User: The target is a RelE/StbE family mRNA interferase toxin of a type II toxin-antitoxin system, from the Parcubacteria group.

Target sequence: MPNKVTRIKYSPQFLRSVKKLPHHIQTKLEVREFIFKDDAFDARLDTHKLHGKDRDAWAYSIDHSYRVKFLFSDDGSVLYIKAGTHDEAY

Starting minibinder: NKIEDSEFKVEAIQAFIKKAARRGKGALEPITRLLEIVFGQDKELDEEIKKLLEKIKDILENTGDVKLFIKELKKLLKVQKKILKKLKQ

Predicted complex (target, then binder):
């Protein structure tokens, strides 16, 4: 399928940011990543390209308040950069 | 809040049914692990939900029967939607 993610790499910054998330948000992240790996542009994720200084980066929603910032690689893999609230991710 | 949590559970089960239908047997173990995570946070788990989760795990461990696994996921979805509906009353 055109939007399947075959590999996710976790940056050190992302791993540190996940530890700061409320436990219930970490649970939601697990499910959202499962959806993301199957289809990066699944409507439930609200996946979108960022602009300005982050113009090469993308984000998807964990819930209404929390996001994952990530990069696509040319080989179809994804690098997770940071998880947090809208203000923290940008 | 309890409504938002229940809505998330409904969404998660729907995604699991879709993945099992698309990927078959290889998706059953990851789905079962995610179900344990999603429902394992509840201090008082609904008894019908608990029984369905046990049956889903048994299907994985004993047969890996994809059609039966999806059937039980659909039952889980129905029960969770009923719980959500009661919370909104």
């Amino acid at each position: 399928m055109p939007n399947k993610v075959t590999r996710i790499k976790y940056s050190p910054q992302f791993l540190r940011s996940v530890k700061k998330l409320p436990h219930h948000i970490q649970t939601k992240l697990e499910v959202r990543e499962f959806i993301f790996k199957d289809d990066a542009f699944d409507a439930r994720l609200d996946t979108h390209k960022l602009h300005g200084k982050d113009r090469d980066a993308w984000a998807y929603s964990i819930d209404h308040s929390y996001r994952v910032k990530f990069l696509f690689s040319d080989d179809g893999s994804v690098l997770y950069i940071k998880a947090g609230t809208h203000d923290e991710a940008y | 809040n309890k409504i938002e949590d229940s809505e998330f559970k409904v969404e998660a089960i729907q995604a699991f049914i879709k993945k099992a239908a698309r990927r078959g047997k290889g998706a059953l173990e990851p789905i079962t692990r995610l179900l344990e995570i999603v429902f394992g946070q509840d201090k008082e788990l609904d008894e019908e939900i608990k029984k369905l989760l046990e049956k889903i795990k048994d299907i994985l461990e004993n047969t890996g029967d994809v059609k039966l696994f999806i059937k039980e996921l659909k039952k889980l979805l129905k029960v969770q939607k009923k719980i959500l509906k009661k919370l909104k009353q």

Model: The structures and binding changes here come from a computational model that assesses predicted interfaces, so none is measured.

User: In the first round, does Phe8→Tyr in the binder weaken binding?

Model: Yes, predicted binding is far weaker. Phe8, on the binder's first helix, rests against the target's Lys28 and Val31. With tyrosine, the model finds no reliable bound arrangement, which suggests that even an added hydroxyl fits poorly here. The starting design remains our reference, the best so far.

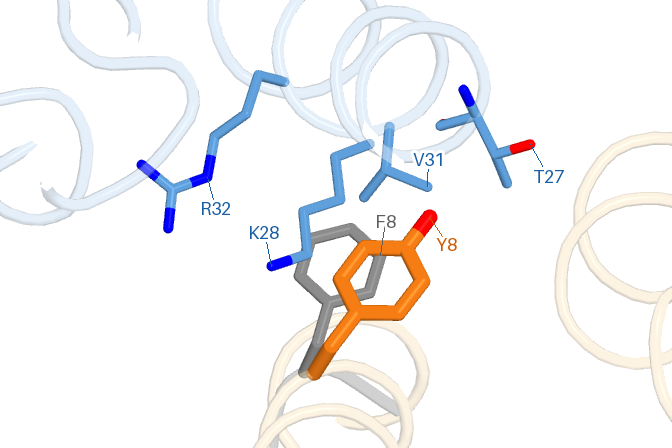
Phe8→Tyr, with the old side chain in gray, the new one in orange, and target residues Thr27, Lys28, Val31 and Arg32 in blue. These views use one predicted model apiece and draw its polar contacts as dashes; some don't hold up in repeat predictions, and the text doesn't count them.

User: Does Glu4→Asn make this a better binder?

Model: No, it's predicted to be no different. Both side chains, near the start of the first helix, only graze the target's His64, so the charge seems to matter little.

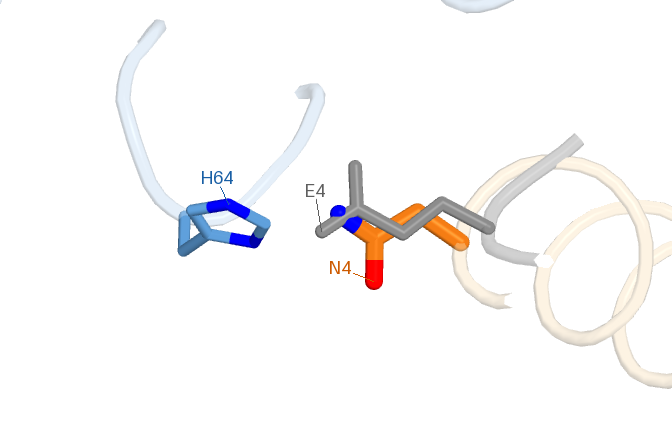
Glu4→Asn beside the target's His64.

User: Does pairing Phe8→Glu with Leu34→Gly improve binding, or is it a liability?

Model: It's a severe liability in the model. Phe8 normally meets the target's Lys28 and Val31, while Leu34, on the second helix, lies against its Glu30 and Phe34. With both nonpolar side chains gone, the binder cannot be placed with confidence. Either mutation, or both, could be responsible.

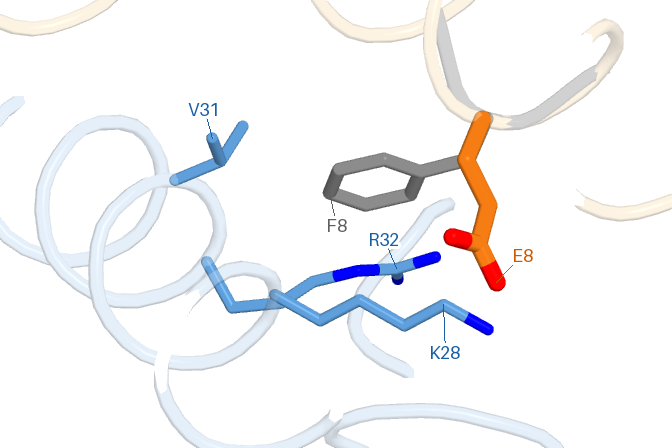
Phe8→Glu, with the variant laid onto the reference's pose, near target residues Lys28, Val31 and Arg32.

User: So if I introduce Arg22→Lys, does binding go down?

Model: No, it's expected to hold steady. Arg22, late in the first helix, forms a salt bridge with the target's Asp38, and lysine preserves both the positive charge and the bridge. The reference keeps arginine.

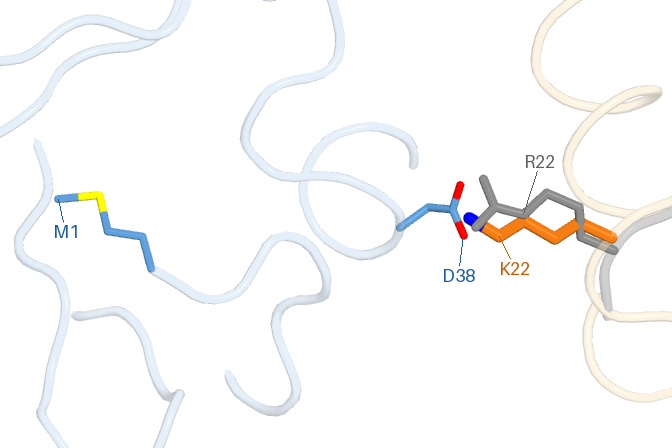
Arg22→Lys with the target's Met1 and Asp38.

User: Does the Arg22→Ala variant outperform the reference?

Model: No, they perform alike in the predictions. Alanine gives up the bridge to the target's Asp38 and makes no lasting contact of its own, so that bridge appears dispensable.

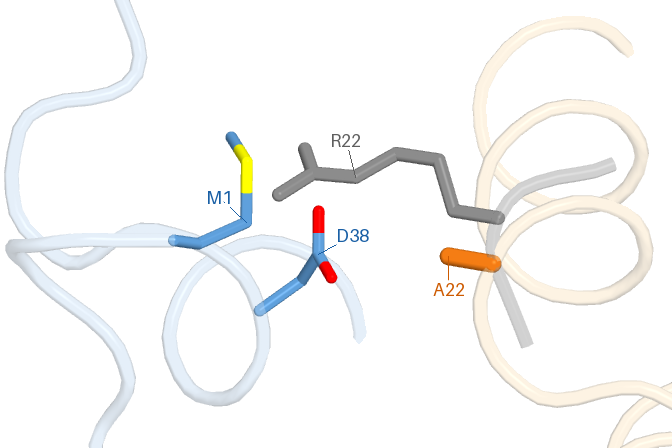
Arg22→Ala with the target's Met1 and Asp38.

User: Does Ala15→Met weaken binding?

Model: Yes, computed binding falls sharply. Ala15 sits midway along the first helix against the target's Ile35, and the methionine variant has no dependable pose. Alanine probably permits a close approach that a long side chain obstructs.

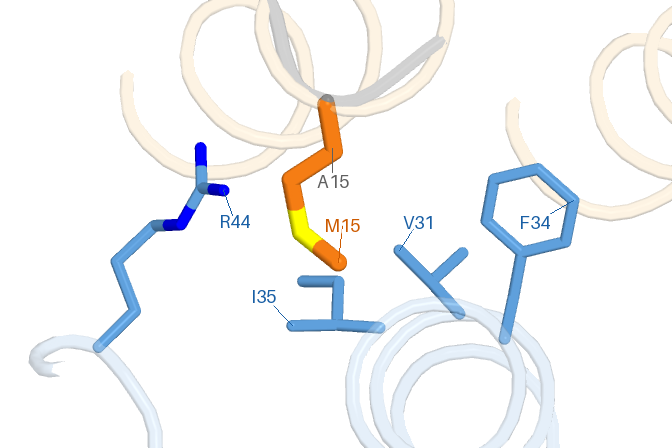
Ala15→Met, overlaid on the reference's pose, with target residues Val31, Phe34, Ile35 and Arg44.

User: Is the binder any better with Ala12→Ser?

Model: No, the model rates it about the same. Ala12, on the first helix, nestles against the target's Val31. Serine only brushes that residue, but seems small enough to be tolerated.

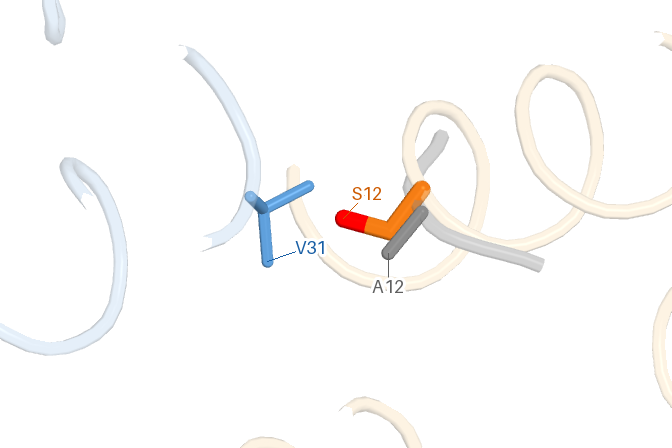
Ala12→Ser next to the target's Val31.

User: Does Ala12→Val improve binding, or is it a liability?

Model: It's predicted to be a major liability. Valine might seem a natural partner for the target's Val31, yet no convincing complex emerges. Since alanine and serine both fit, the likely problem is its branched bulk.

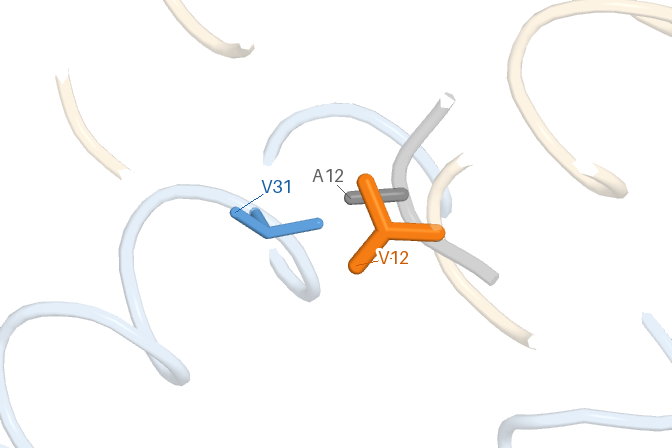
Ala12→Val next to the target's Val31.

User: If I introduce Ala15→Ile, does binding go down?

Model: Yes, modelled binding drops, though less than with methionine. Alanine's contact with the target's Ile35 again gives way to an uncertain pose. Both larger hydrophobic residues fare worse, pointing to limited room.

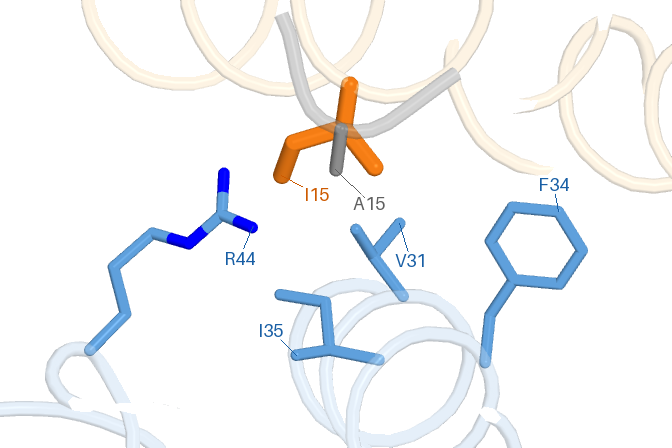
Ala15→Ile among target residues Val31, Phe34, Ile35 and Arg44.

User: Does the Phe16→Trp variant outperform the reference at binding?

Model: No, it's predicted to underperform badly. Phe16, on the first helix, lies against a nonpolar patch formed by the target's Val31 and Phe34. Tryptophan leaves the binder without a trustworthy placement, perhaps because its double ring is too large.

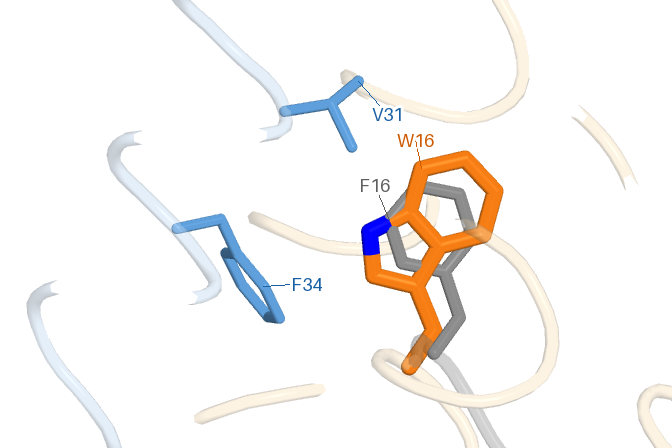
Phe16→Trp with the target's Val31 and Phe34.

User: Does Ile37→Leu weaken binding?

Model: No, it strengthens predicted binding. Ile37, on the second helix, touches the target's Thr27, whereas leucine reaches both Thr27 and Glu30. Moving the branch farther from the backbone may improve the fit, and leucine generally suits helices better. Although binder Glu11 loses contact with the target's Arg44, this variant becomes the reference.

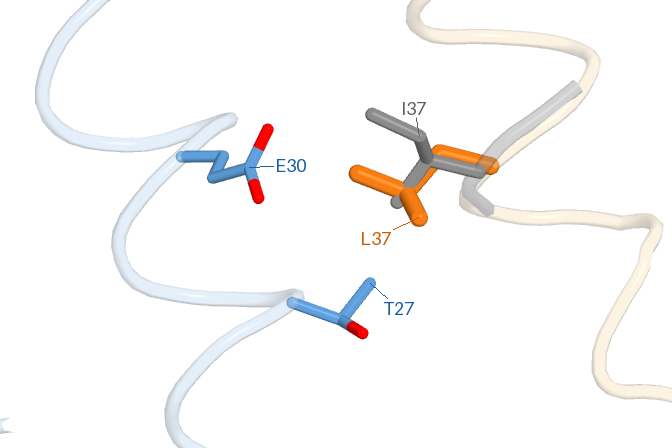
Ile37→Leu with the target's Thr27 and Glu30.

User: Does Lys19→Leu make this a better binder?

Model: Yes, according to the model. Lys19, on the first helix, leans on the target's Phe34 and Asp38 without forming a salt bridge. Leucine keeps both contacts and adds Ile35, so a nonpolar side chain seems better matched to this spot. Elsewhere, binder Ala15 gains contact with target Arg44, and binder Pro30 with target Phe34. Leu19 joins Leu37 in the reference.

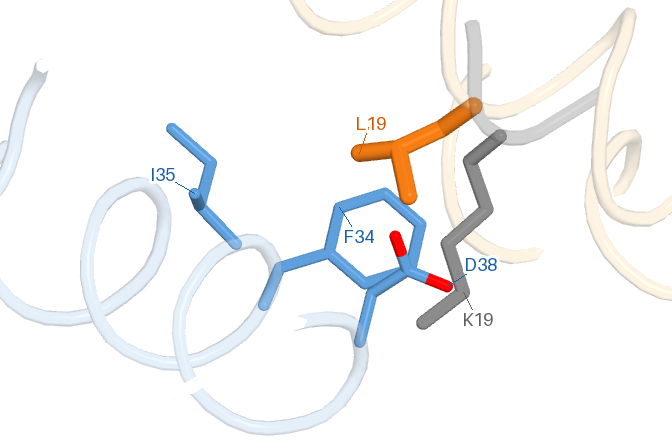
Lys19→Leu with target residues Phe34, Ile35 and Asp38.

User: Is Phe8→Ser an improvement or a liability?

Model: It's a liability for predicted binding. In this reference, Phe8 spans the target's Lys28, Val31 and Arg32, while serine hardly reaches Lys28 and is presumably too small to cover that surface. A salt bridge between binder Arg33 and target Glu30 also disappears.

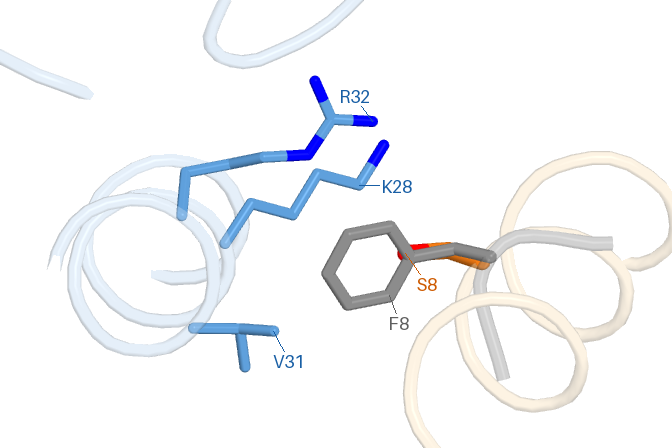
Phe8→Ser with target residues Lys28, Val31 and Arg32.

User: And if I introduce Phe8→Gln, does binding go down?

Model: Yes, it's expected to drop steeply. The ring's contacts with the target's Lys28, Val31 and Arg32 give way to an unreliable pose. A polar amide appears a poor substitute, though the contacts don't explain why it fares worse than serine.

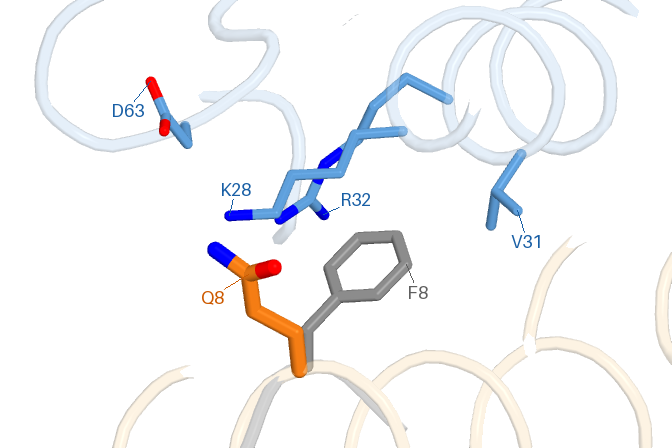
Phe8→Gln, superimposed on the reference's pose, with target residues Lys28, Val31, Arg32 and Asp63.

User: Does the Leu37→Ile variant outperform the reference?

Model: No, it underperforms in the model. Restoring isoleucine retains the contact with the target's Thr27 but loses Glu30, and a salt bridge gained between binder Lys18 and target Asp42 doesn't make up the difference. The preference for leucine holds in both directions, so Leu37 stays.

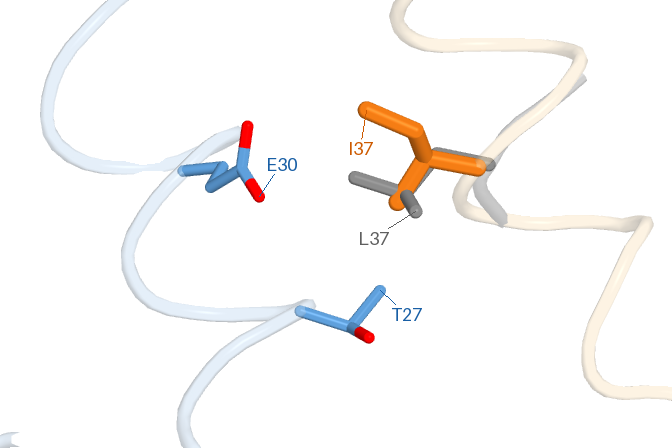
Leu37→Ile with the target's Thr27 and Glu30.

User: Does Arg22→His weaken binding?

Model: No, predicted binding looks unaffected. Arginine here touches the target's Pro2 and bridges to its Asp38, while histidine merely skims Asp38. As with alanine, losing the bridge has little apparent cost. The reference is unchanged.

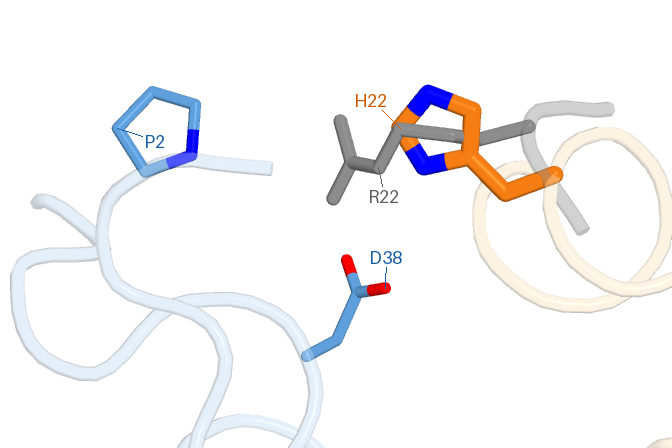
Arg22→His with the target's Pro2 and Asp38.

User: Does Lys18→Glu make this a better binder?

Model: Yes, a far better one by prediction. Lys18, on the first helix, puts a positive charge near the target's Arg44. Glutamate turns that likely repulsion into a salt bridge, which seems to outweigh its own proximity to the target's negative Asp42. Binder Glu11 also regains contact with Arg44, while binder Ala15 loses it and binder Arg22 parts from target Pro2. Glu18 is carried forward.

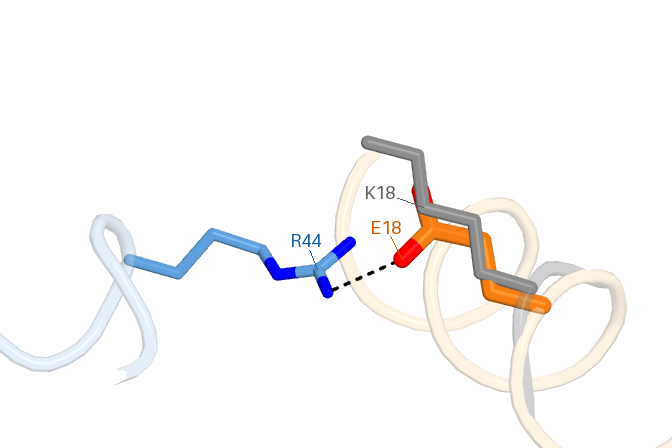
Lys18→Glu beside the target's Arg44.

User: On this reference, does Phe8→Tyr improve binding, or is it a liability?

Model: It's again a large predicted liability. This time tyrosine does settle against the target's Lys28 and Val31, but it lacks phenylalanine's contact with Arg32. The hydroxyl may shift the ring or be costly to bury, though the contacts alone hardly explain so large a loss. Phe8 stays.

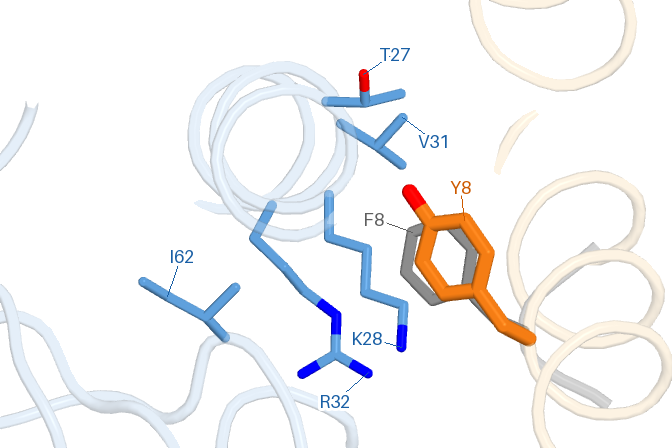
Phe8→Tyr with target residues Thr27, Lys28, Val31, Arg32 and Ile62.

User: If I introduce Leu19→Ile and Arg22→Lys together, does binding go down?

Model: No, computed binding goes up. In the current reference, Leu19 touches only the target's Phe34 and Asp38, and isoleucine brings Ile35 back into contact. Lys22 keeps the salt bridge to Asp38 and also rests against it. Arg22→Lys alone is neutral in an earlier round, which hints at a role for Ile19, but neither mutation is isolated on this background. Both enter the reference.

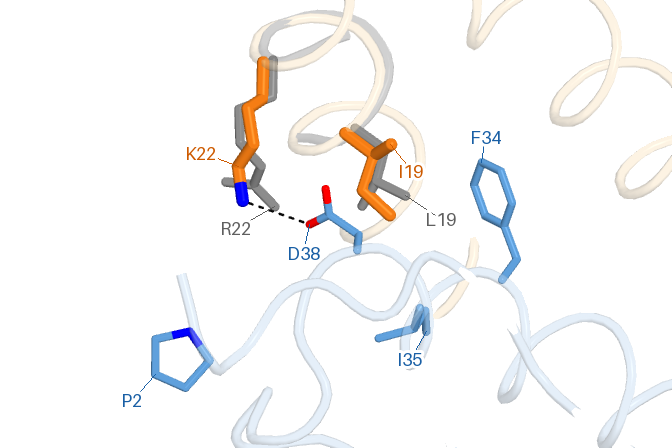
Leu19→Ile and Arg22→Lys with target residues Pro2, Phe34, Ile35 and Asp38.

User: Which design comes out best overall?

Model: That latest one, which is predicted to bind far better than the start and has a confidently modelled interface. It carries Lys18→Glu, Lys19→Ile, Arg22→Lys and Ile37→Leu.

Final sequence: NKIEDSEFKVEAIQAFIEIAAKRGKGALEPITRLLELVFGQDKELDEEIKKLLEKIKDILENTGDVKLFIKELKKLLKVQKKILKKLKQ

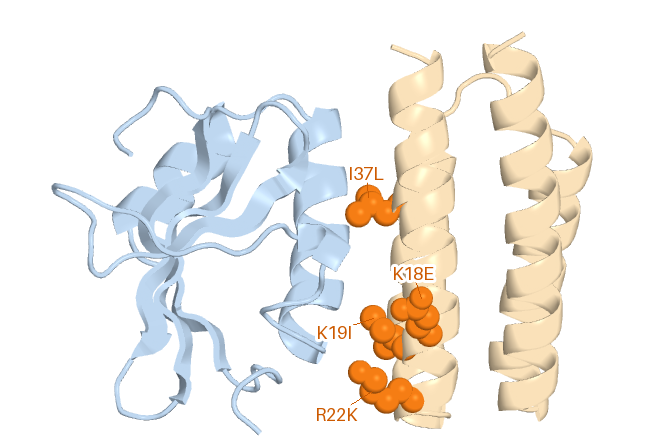
The whole final complex, with the target in pale blue, the binder in pale orange, and side chains that differ from the start as orange spheres.

User: So what does this target want from a binder?

Model: The predictions favor two helices fitting closely around the target's Val31, Phe34 and Ile35. On the binder's first helix, that means phenylalanine at 8 and 16, small residues at 12 and 15, and a branched nonpolar side chain at 19. On the second, leucine is preferred to isoleucine at 37, against the target's Thr27 and Glu30. Binder Pro30, Ile31 and Leu34 also surround target Phe34, though none is tested alone.

Around that core, the clearest charge preference is glutamate at binder position 18, facing the target's Arg44. Binder Glu11, Arg23 and Arg33 bridge to target Arg32, Asp38 and Glu30 respectively, but their importance is untested, and position 22 shows that a modelled salt bridge can be expendable. Position 4 also tolerates the one change tried.

The predictions argue against polar replacements for the binder's Phe8, even tyrosine, and against valine at 12, bulky residues at 15, tryptophan at 16 and a positive charge at 18.